# Side chains at the interface of a minibinder and an archaeal 3'-phosphoesterase

The target was a 3'-phosphoesterase from Archaea: MREYRSKRDLSRTLEPDDDGSSPPPFFVVQEHYASRLHHDLRLLMDGTLKSWAVPKGMPETPKVKRLAVQTEDHPISYGSFEGTIPEGHYGAGTVTILDRGDLDVKERSEDKIVFEIKGAKLNGTYALIRFKGNEKGDNWLLMRTR

The starting minibinder was: GLEELHLKVVSDLNKEYGVDKKYIYKLLSENIKYLRKKLIEDAEPDETEETIENQAMEVLKDAQEYIYINPSPLN

Computed backbone of the complex, before any changes:
């Protein structure tokens, strides 16, 4: 069966809105409502939305550590997306924006991203730290540092 | 402890939802194999072994939740 919103739709939204320039760095946290609720964290880096699924949502205090599973990059325009993804597609369900705002990446390496966000609801400094099991490990710890 | 929780999560997901054990093991094995290492490396000086183990168990529960939202990898 052919997927309605398959790879074709995603590939058509990969380009920036401006002619050859990128918008200021931003973050977005989207809520996915399907059989279960989860959050997606997206960070504008390298001209694309680097993306993680965060099953239990952003950590609220420094003592809380959360799993973040890195998923495919999303086009910049997806950071404004709200709507319903049809059944039968990966990520089916209803997407709403929980928060969006300024992003300031403080540190970055292959295995670590320290970043500050300033949104309407979420603000603070966070760290994403990758688990190394192999060169293609997708599992990260997400924690609040302040 | 954490190894016991890991085995329980694999068994529960396989038994209750028929999720492929290979997929469960891959996801959770990566969490276990490096989770303690990363939590220890990031720990504040006053964090105890019990606190780190509790943090590891919570991350394992997060992994279980991820499998619920994505139970069938593409084959």
């Amino acid at each position: 069966m052919r997927e309605y919103r398959s790879k074709r739709d995603l590939s058509r939204t990969l380009e920036p809105d401006d002619d050859g320039s990128s918008p200021p760095p931003f973050f977005v946290v989207q809520e996915h409502y399907a059989s279960r609720l989860h959050h997606d964290l997206r960070l504008l880096m390298d001209g694309t939305l680097k993306s993680w699924a965060v099953p239990k949502g952003m950590p609220e205090t420094p003592k809380v550590k959360r799993l973040a599973v890195q998923t495919e990059d999303h086009p910049i325009s997806y950071g404004s997306f709200e709507g319903t993804i049809p059944e039968g597609h990966y990520g089916a369900g209803t997407v709403t924006i929980l928060d969006r705002g300024d992003l300031d990446v403080k540190e970055r390496s292959e295995d670590k991203i320290v970043f500050e966000i300033k949104g309407a609801k979420l603000n603070g400094t966070y760290a994403l730290i990758r688990f190394k099991g192999n060169e293609k490990g997708d599992n990260w710890l997400l924690m609040r540092t302040r | 402890g954490l190894e016991e929780l890991h085995l329980k999560v694999v068994s529960d997901l396989n038994k209750e939802y028929g999720v492929d054990k290979k997929y469960i093991y891959k996801l959770l094995s990566e969490n276990i194999k490096y989770l303690r290492k990363k939590l220890i490396e990031d720990a504040e000086p006053d964090e105890t072994e019990e606190t780190i183990e509790n943090q590891a168990m919570e991350v394992l529960k997060d992994a279980q939740e991820y499998i619920y939202i994505n139970p069938s990898p593409l084959n």

Every structure and binding effect described here was predicted by computation, not measured.

## Helix 2 beside the target's F131 loop

The first variant changed Y to G at position 34, in the binder's helix 2, and the modelled interface improved. The tyrosine had rested against target F131, K132 and G133, whereas glycine only grazed F131. The ring may have crowded this loop, though the contacts alone did not explain the gain. This variant became the incumbent, the design on which further substitutions were made.

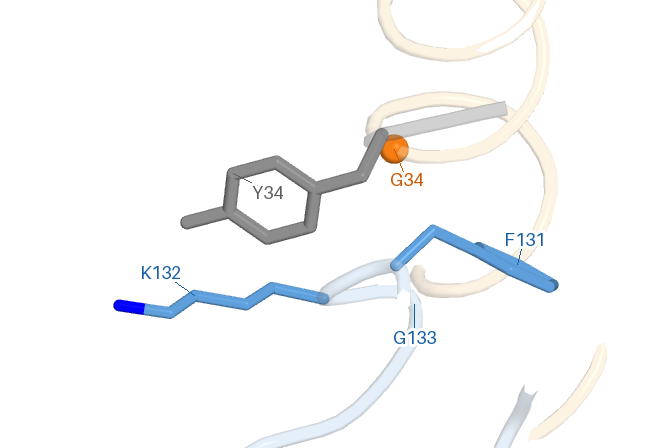
Y to G at position 34, with the old side chain in gray, the new residue in orange and target F131, K132 and G133 in blue. Here and below, any dashes link polar atoms that lie close in one sampled model; the description keeps to bonds found in a majority of the models.

## The contact faces of helices 2 and 3

With E to Q at position 65, in helix 3, predicted affinity was far lower. The glutamate had formed a salt bridge with target R36 and lain against P55 and K56; the variant could not be placed reliably on the target. Glutamine has nearly the same shape but is neutral, which pointed to the lost charge as the cause.

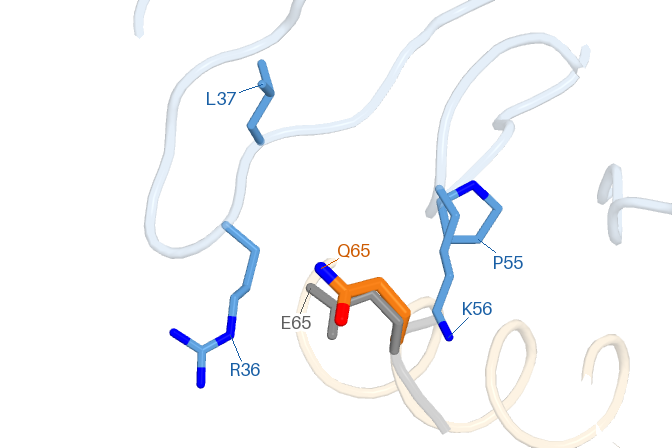
E to Q at position 65, with target R36, P55 and K56.

Changing Y to F at position 66 made the modelled interface deteriorate sharply. This helix 3 tyrosine had sat against target A53, P55 and V69, and no dependable complex emerged with phenylalanine. Only the hydroxyl was removed, yet it had no identified hydrogen bond to the target, so its role remained unexplained.

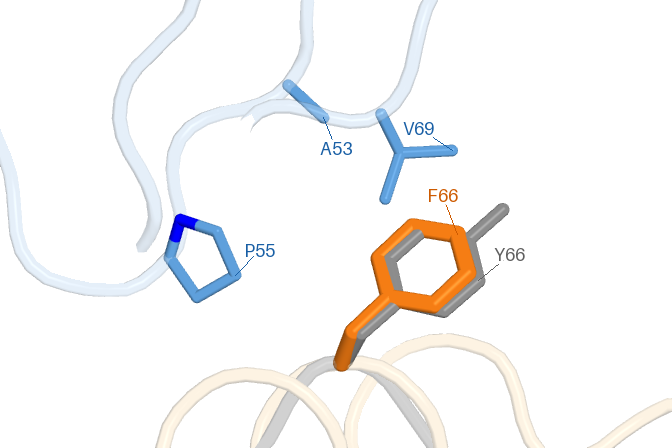
Y to F at position 66, beside target A53, P55 and V69.

In helix 2, L to K at position 39 gave much lower predicted affinity. Leucine had contacted target K65 and L141, while the lysine variant had no well-defined binding mode. A positive charge was probably unwelcome between another lysine and a hydrophobic side chain.

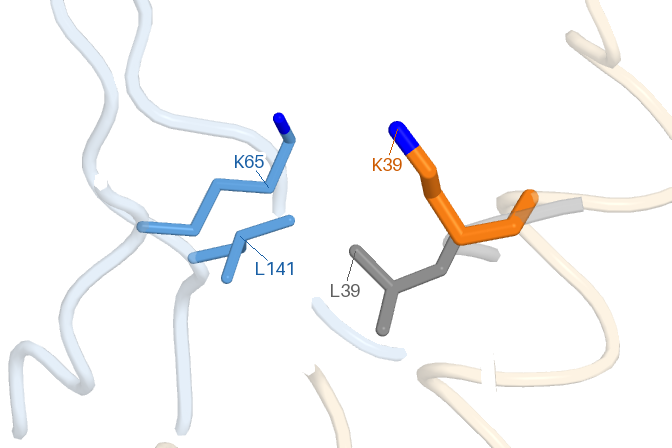
L to K at position 39, near target K65 and L141.

The next variant carried E to W at position 65, and the modelled interface deteriorated severely. No trustworthy arrangement replaced the glutamate's contacts with target R36, P55 and K56. Tryptophan and glutamine differ greatly in size, but neither can form a salt bridge, again suggesting a need for the acid.

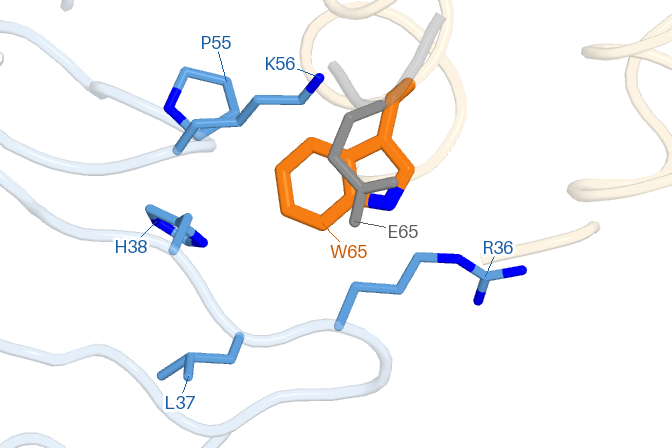
E to W at position 65, with target R36, H38, P55 and K56.

After Y to W at position 68, in helix 3, predicted affinity was far lower. Tyrosine had leaned on target R36; with tryptophan, the binder's placement became uncertain. The larger ring may not have fitted beside the arginine that also paired with binder E65.

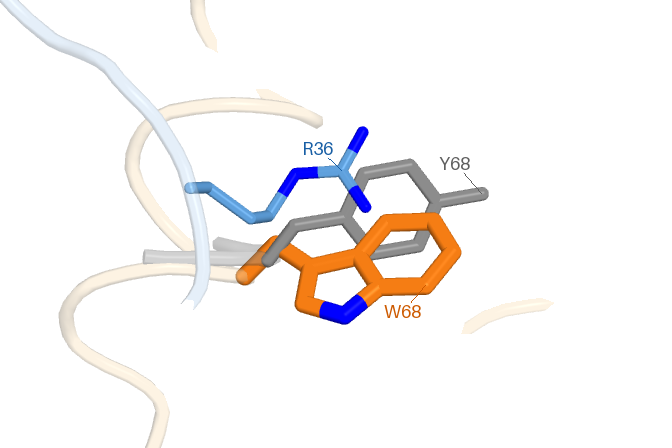
Y to W at position 68, next to target R36.

Substituting V to R at position 59 caused a large deterioration in the modelled interface. The helix 3 valine had nestled among target K65, L67 and L141, and the arginine variant found no convincing fit. A long, positive side chain probably suited neither the two leucines nor the lysine. The incumbent still carried G34 as its only change.

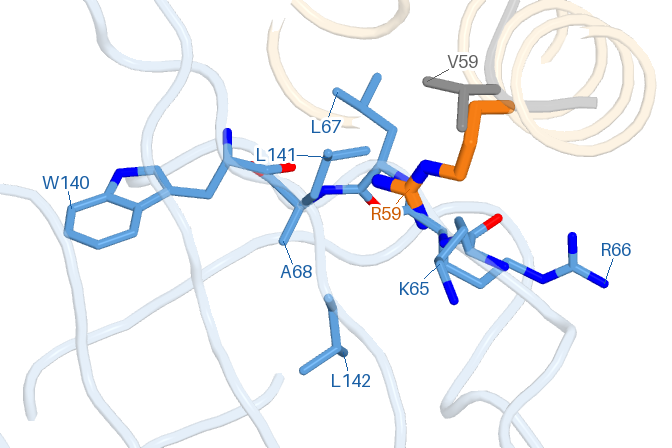
V to R at position 59, laid onto the earlier design's pose, with target K65, R66, L67 and L141.

## The binder's C-terminal loop

With P to Y at position 73, in the loop after helix 3, predicted affinity was far higher. Proline had made no lasting contact with the target, and tyrosine only brushed target N134, while binder N31 lost its packing against target F131. These small shifts did not account for so large an effect, although replacing proline may have freed the loop's backbone. Y73 joined G34 in the incumbent.

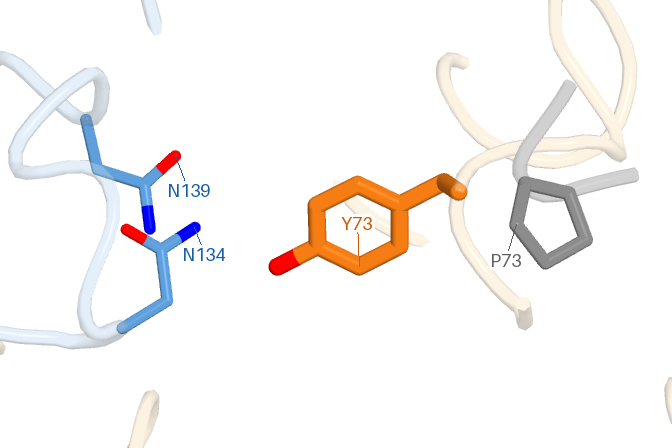
P to Y at position 73, with target N134 and N139.

## The helices against the target's strands and nearby loops

For L to D at position 35, in helix 2, the modelled interface deteriorated greatly. Leucine had covered target F131 and L141, and the aspartate variant could not be positioned with confidence. Burying a carboxylate against nonpolar groups strips away its water without compensation, a likely cost here.

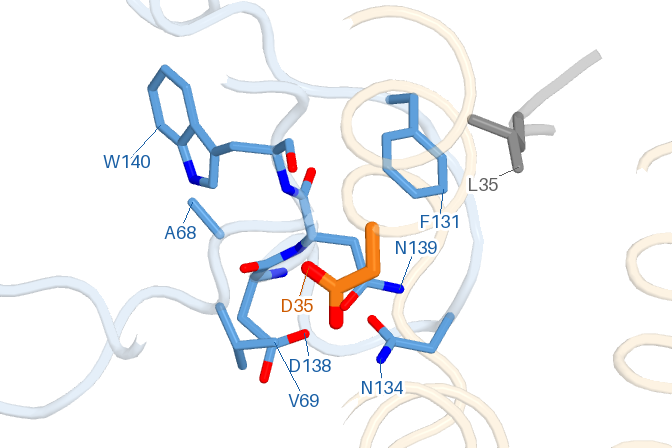
L to D at position 35, laid onto the earlier design's pose, with target F131, N134 and N139.

A change of D to K at position 62, in helix 3, left predicted affinity much lower. Aspartate had touched target K56 and L67, formed a salt bridge with R66 and hydrogen-bonded to the L67 backbone. Lysine yielded no reliable complex, plausibly because it put a positive charge into an already positive patch.

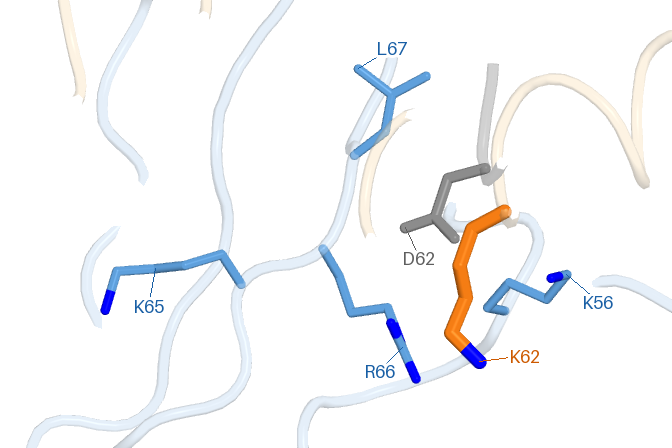
D to K at position 62, laid onto the earlier design's pose, with target K56, R66 and L67.

The substitution D to I at position 42, in helix 2, improved the modelled interface. Aspartate had scarcely reached target I129, whereas isoleucine settled against both I129 and M143, apparently a better match for these nonpolar strand residues. Elsewhere, binder L27 gained contact with target N134 and K136, including a hydrogen bond from its backbone to N134, and binder V59 lost contact with target K65. I42 was carried forward with G34 and Y73.

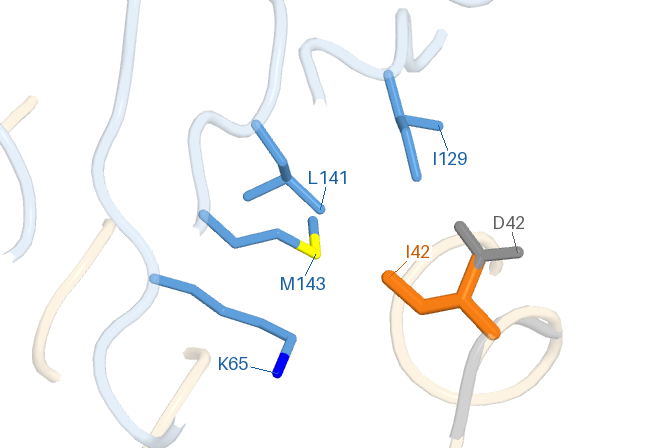
D to I at position 42, with target I129, L141 and M143.

With V to I at position 59, predicted affinity was about the same. Isoleucine kept the contacts with target L67 and L141 and added K65 and R66, but binder D62 lost its salt bridge to R66. The gain and loss may have cancelled, and the incumbent kept valine.

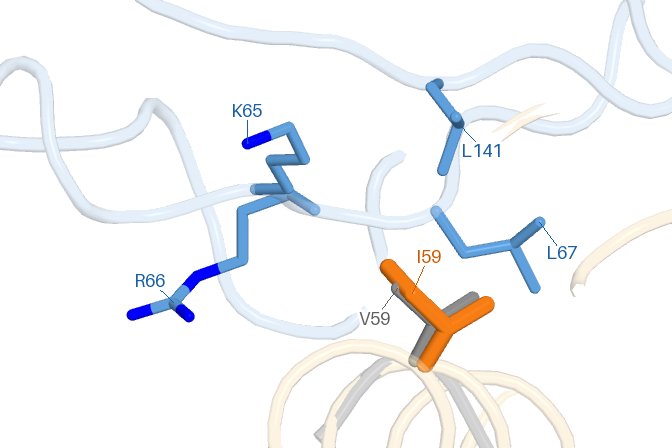
V to I at position 59, among target K65, R66, L67 and L141.

## Helix 3 beside target R36

Changing Y to F at position 68 left the modelled interface essentially unchanged. Phenylalanine lay against target R36 as tyrosine had, suggesting that this hydroxyl, unlike that of binder Y66, was dispensable. The substitution was not retained.

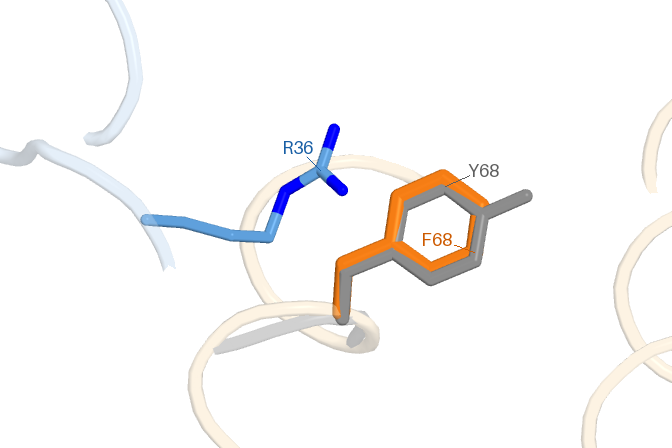
Y to F at position 68, beside target R36.

For Y to N at position 68, predicted affinity also held roughly steady. Asparagine still touched target R36; binder E65 lost its packing on that arginine, and binder V59 regained target K65. An aromatic ring therefore seemed unnecessary, and tryptophan, tested on an earlier incumbent, had perhaps simply been too bulky. Tyrosine stayed.

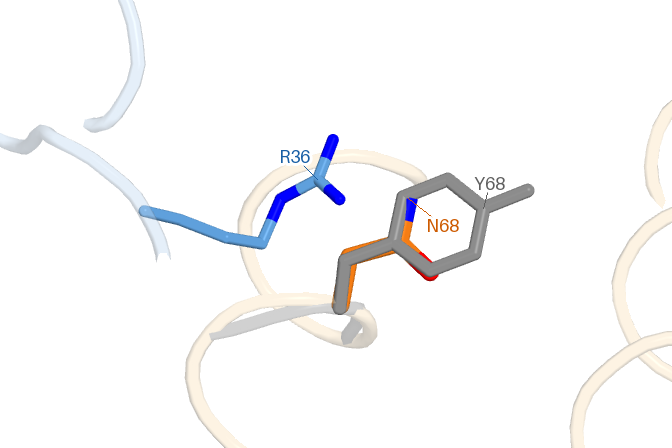
Y to N at position 68, beside target R36.

## Around target K65, R66 and L67

The variant with D to I at position 62 had lower predicted affinity. Isoleucine contacted target P55, K56, R66 and L67, but made neither the salt bridge nor the backbone hydrogen bond, and binder E65 no longer packed against target R36. Broader nonpolar contact apparently could not replace the aspartate's polar interactions.

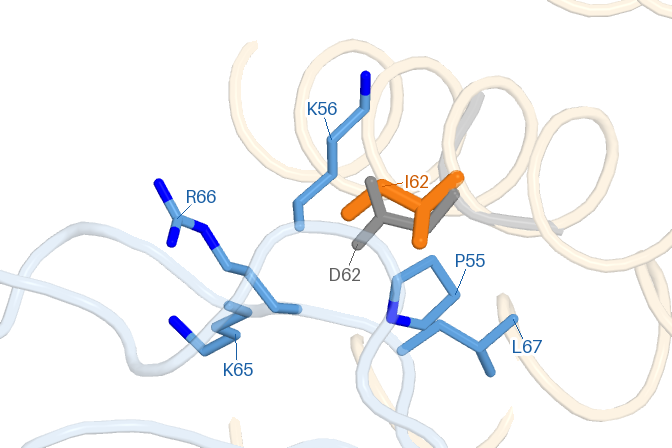
D to I at position 62, with target P55, K56, R66 and L67.

After L to F at position 39, the modelled interface deteriorated. The ring met the same target residues as leucine, K65 and L141, while the salt bridge between binder D62 and target R66 disappeared. That bridge had also been lost with isoleucine at position 59 at no net cost, so a poorer fit of the larger, rigid ring may have contributed.

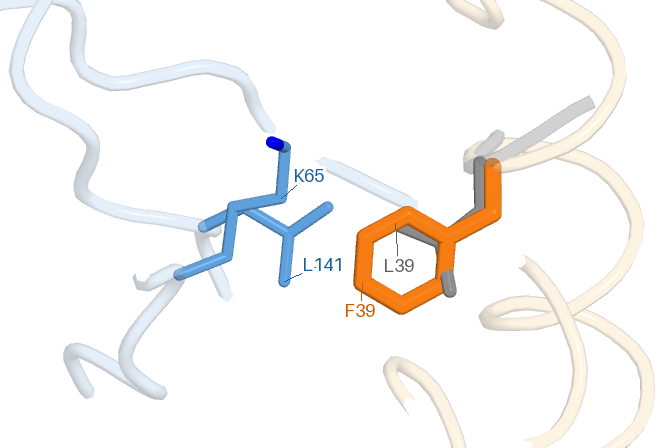
L to F at position 39, near target K65 and L141.

With D to V at position 62, predicted affinity was far lower. Valine touched target P55, K56 and L67 but lacked the aspartate's polar bonds. Helix 2 contacts also shifted: binder L27 let go of target N134 and K136, and binder N31 met target K132. New salt bridges, from binder E30 to target K132 and binder D46 to target K63, evidently did not compensate. All three replacements at position 62 suggested that its carboxylate mattered.

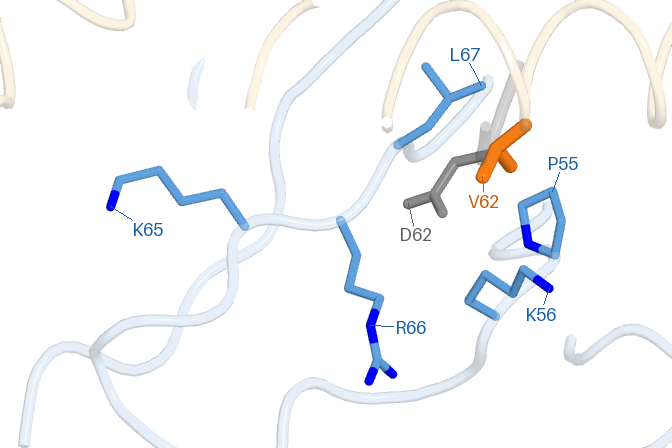
D to V at position 62, with target P55, K56, R66 and L67.

## The whole interface

The best design combined Y to G at position 34, D to I at position 42 and P to Y at position 73. Its complex was modelled with confidence, and its predicted affinity was far higher than that of the starting design.

Its sequence was: GLEELHLKVVSDLNKEYGVDKKYIYKLLSENIKGLRKKLIEIAEPDETEETIENQAMEVLKDAQEYIYINPSYLN

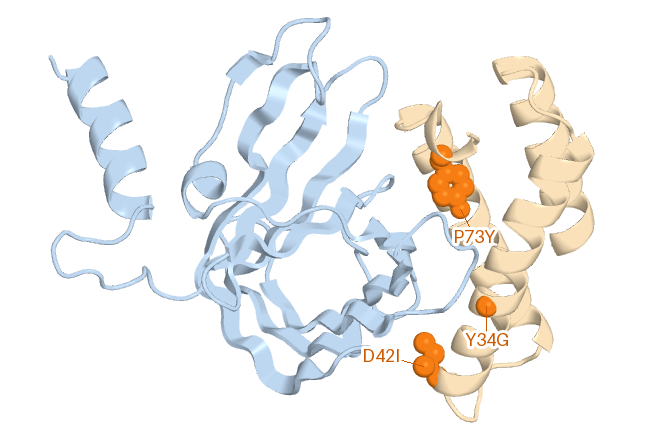
The final complex, with the target in pale blue, the binder in pale orange and the side chains that differ from the start as orange spheres.

On helix 3, the predictions favored acids facing the target's arginines: binder D62 against target R66 and the L67 backbone, and binder E65 against target R36. They preferred tyrosine to phenylalanine at position 66 and accepted valine or isoleucine at 59, while position 68 tolerated tyrosine, phenylalanine or asparagine.

On helix 2, they favored aliphatic side chains, binder L35, L39 and I42, over the nonpolar surface of target I129, F131, L141 and M143, with glycine rather than tyrosine at position 34. In the binder's terminal loop they favored Y73, which in the final model hydrogen-bonded to target N134 and rested against K136.

The predictions argued against giving up either helix 3 acid, placing charge at positions 35, 39 or 59, and adding bulk with phenylalanine at 39 or tryptophan at 68.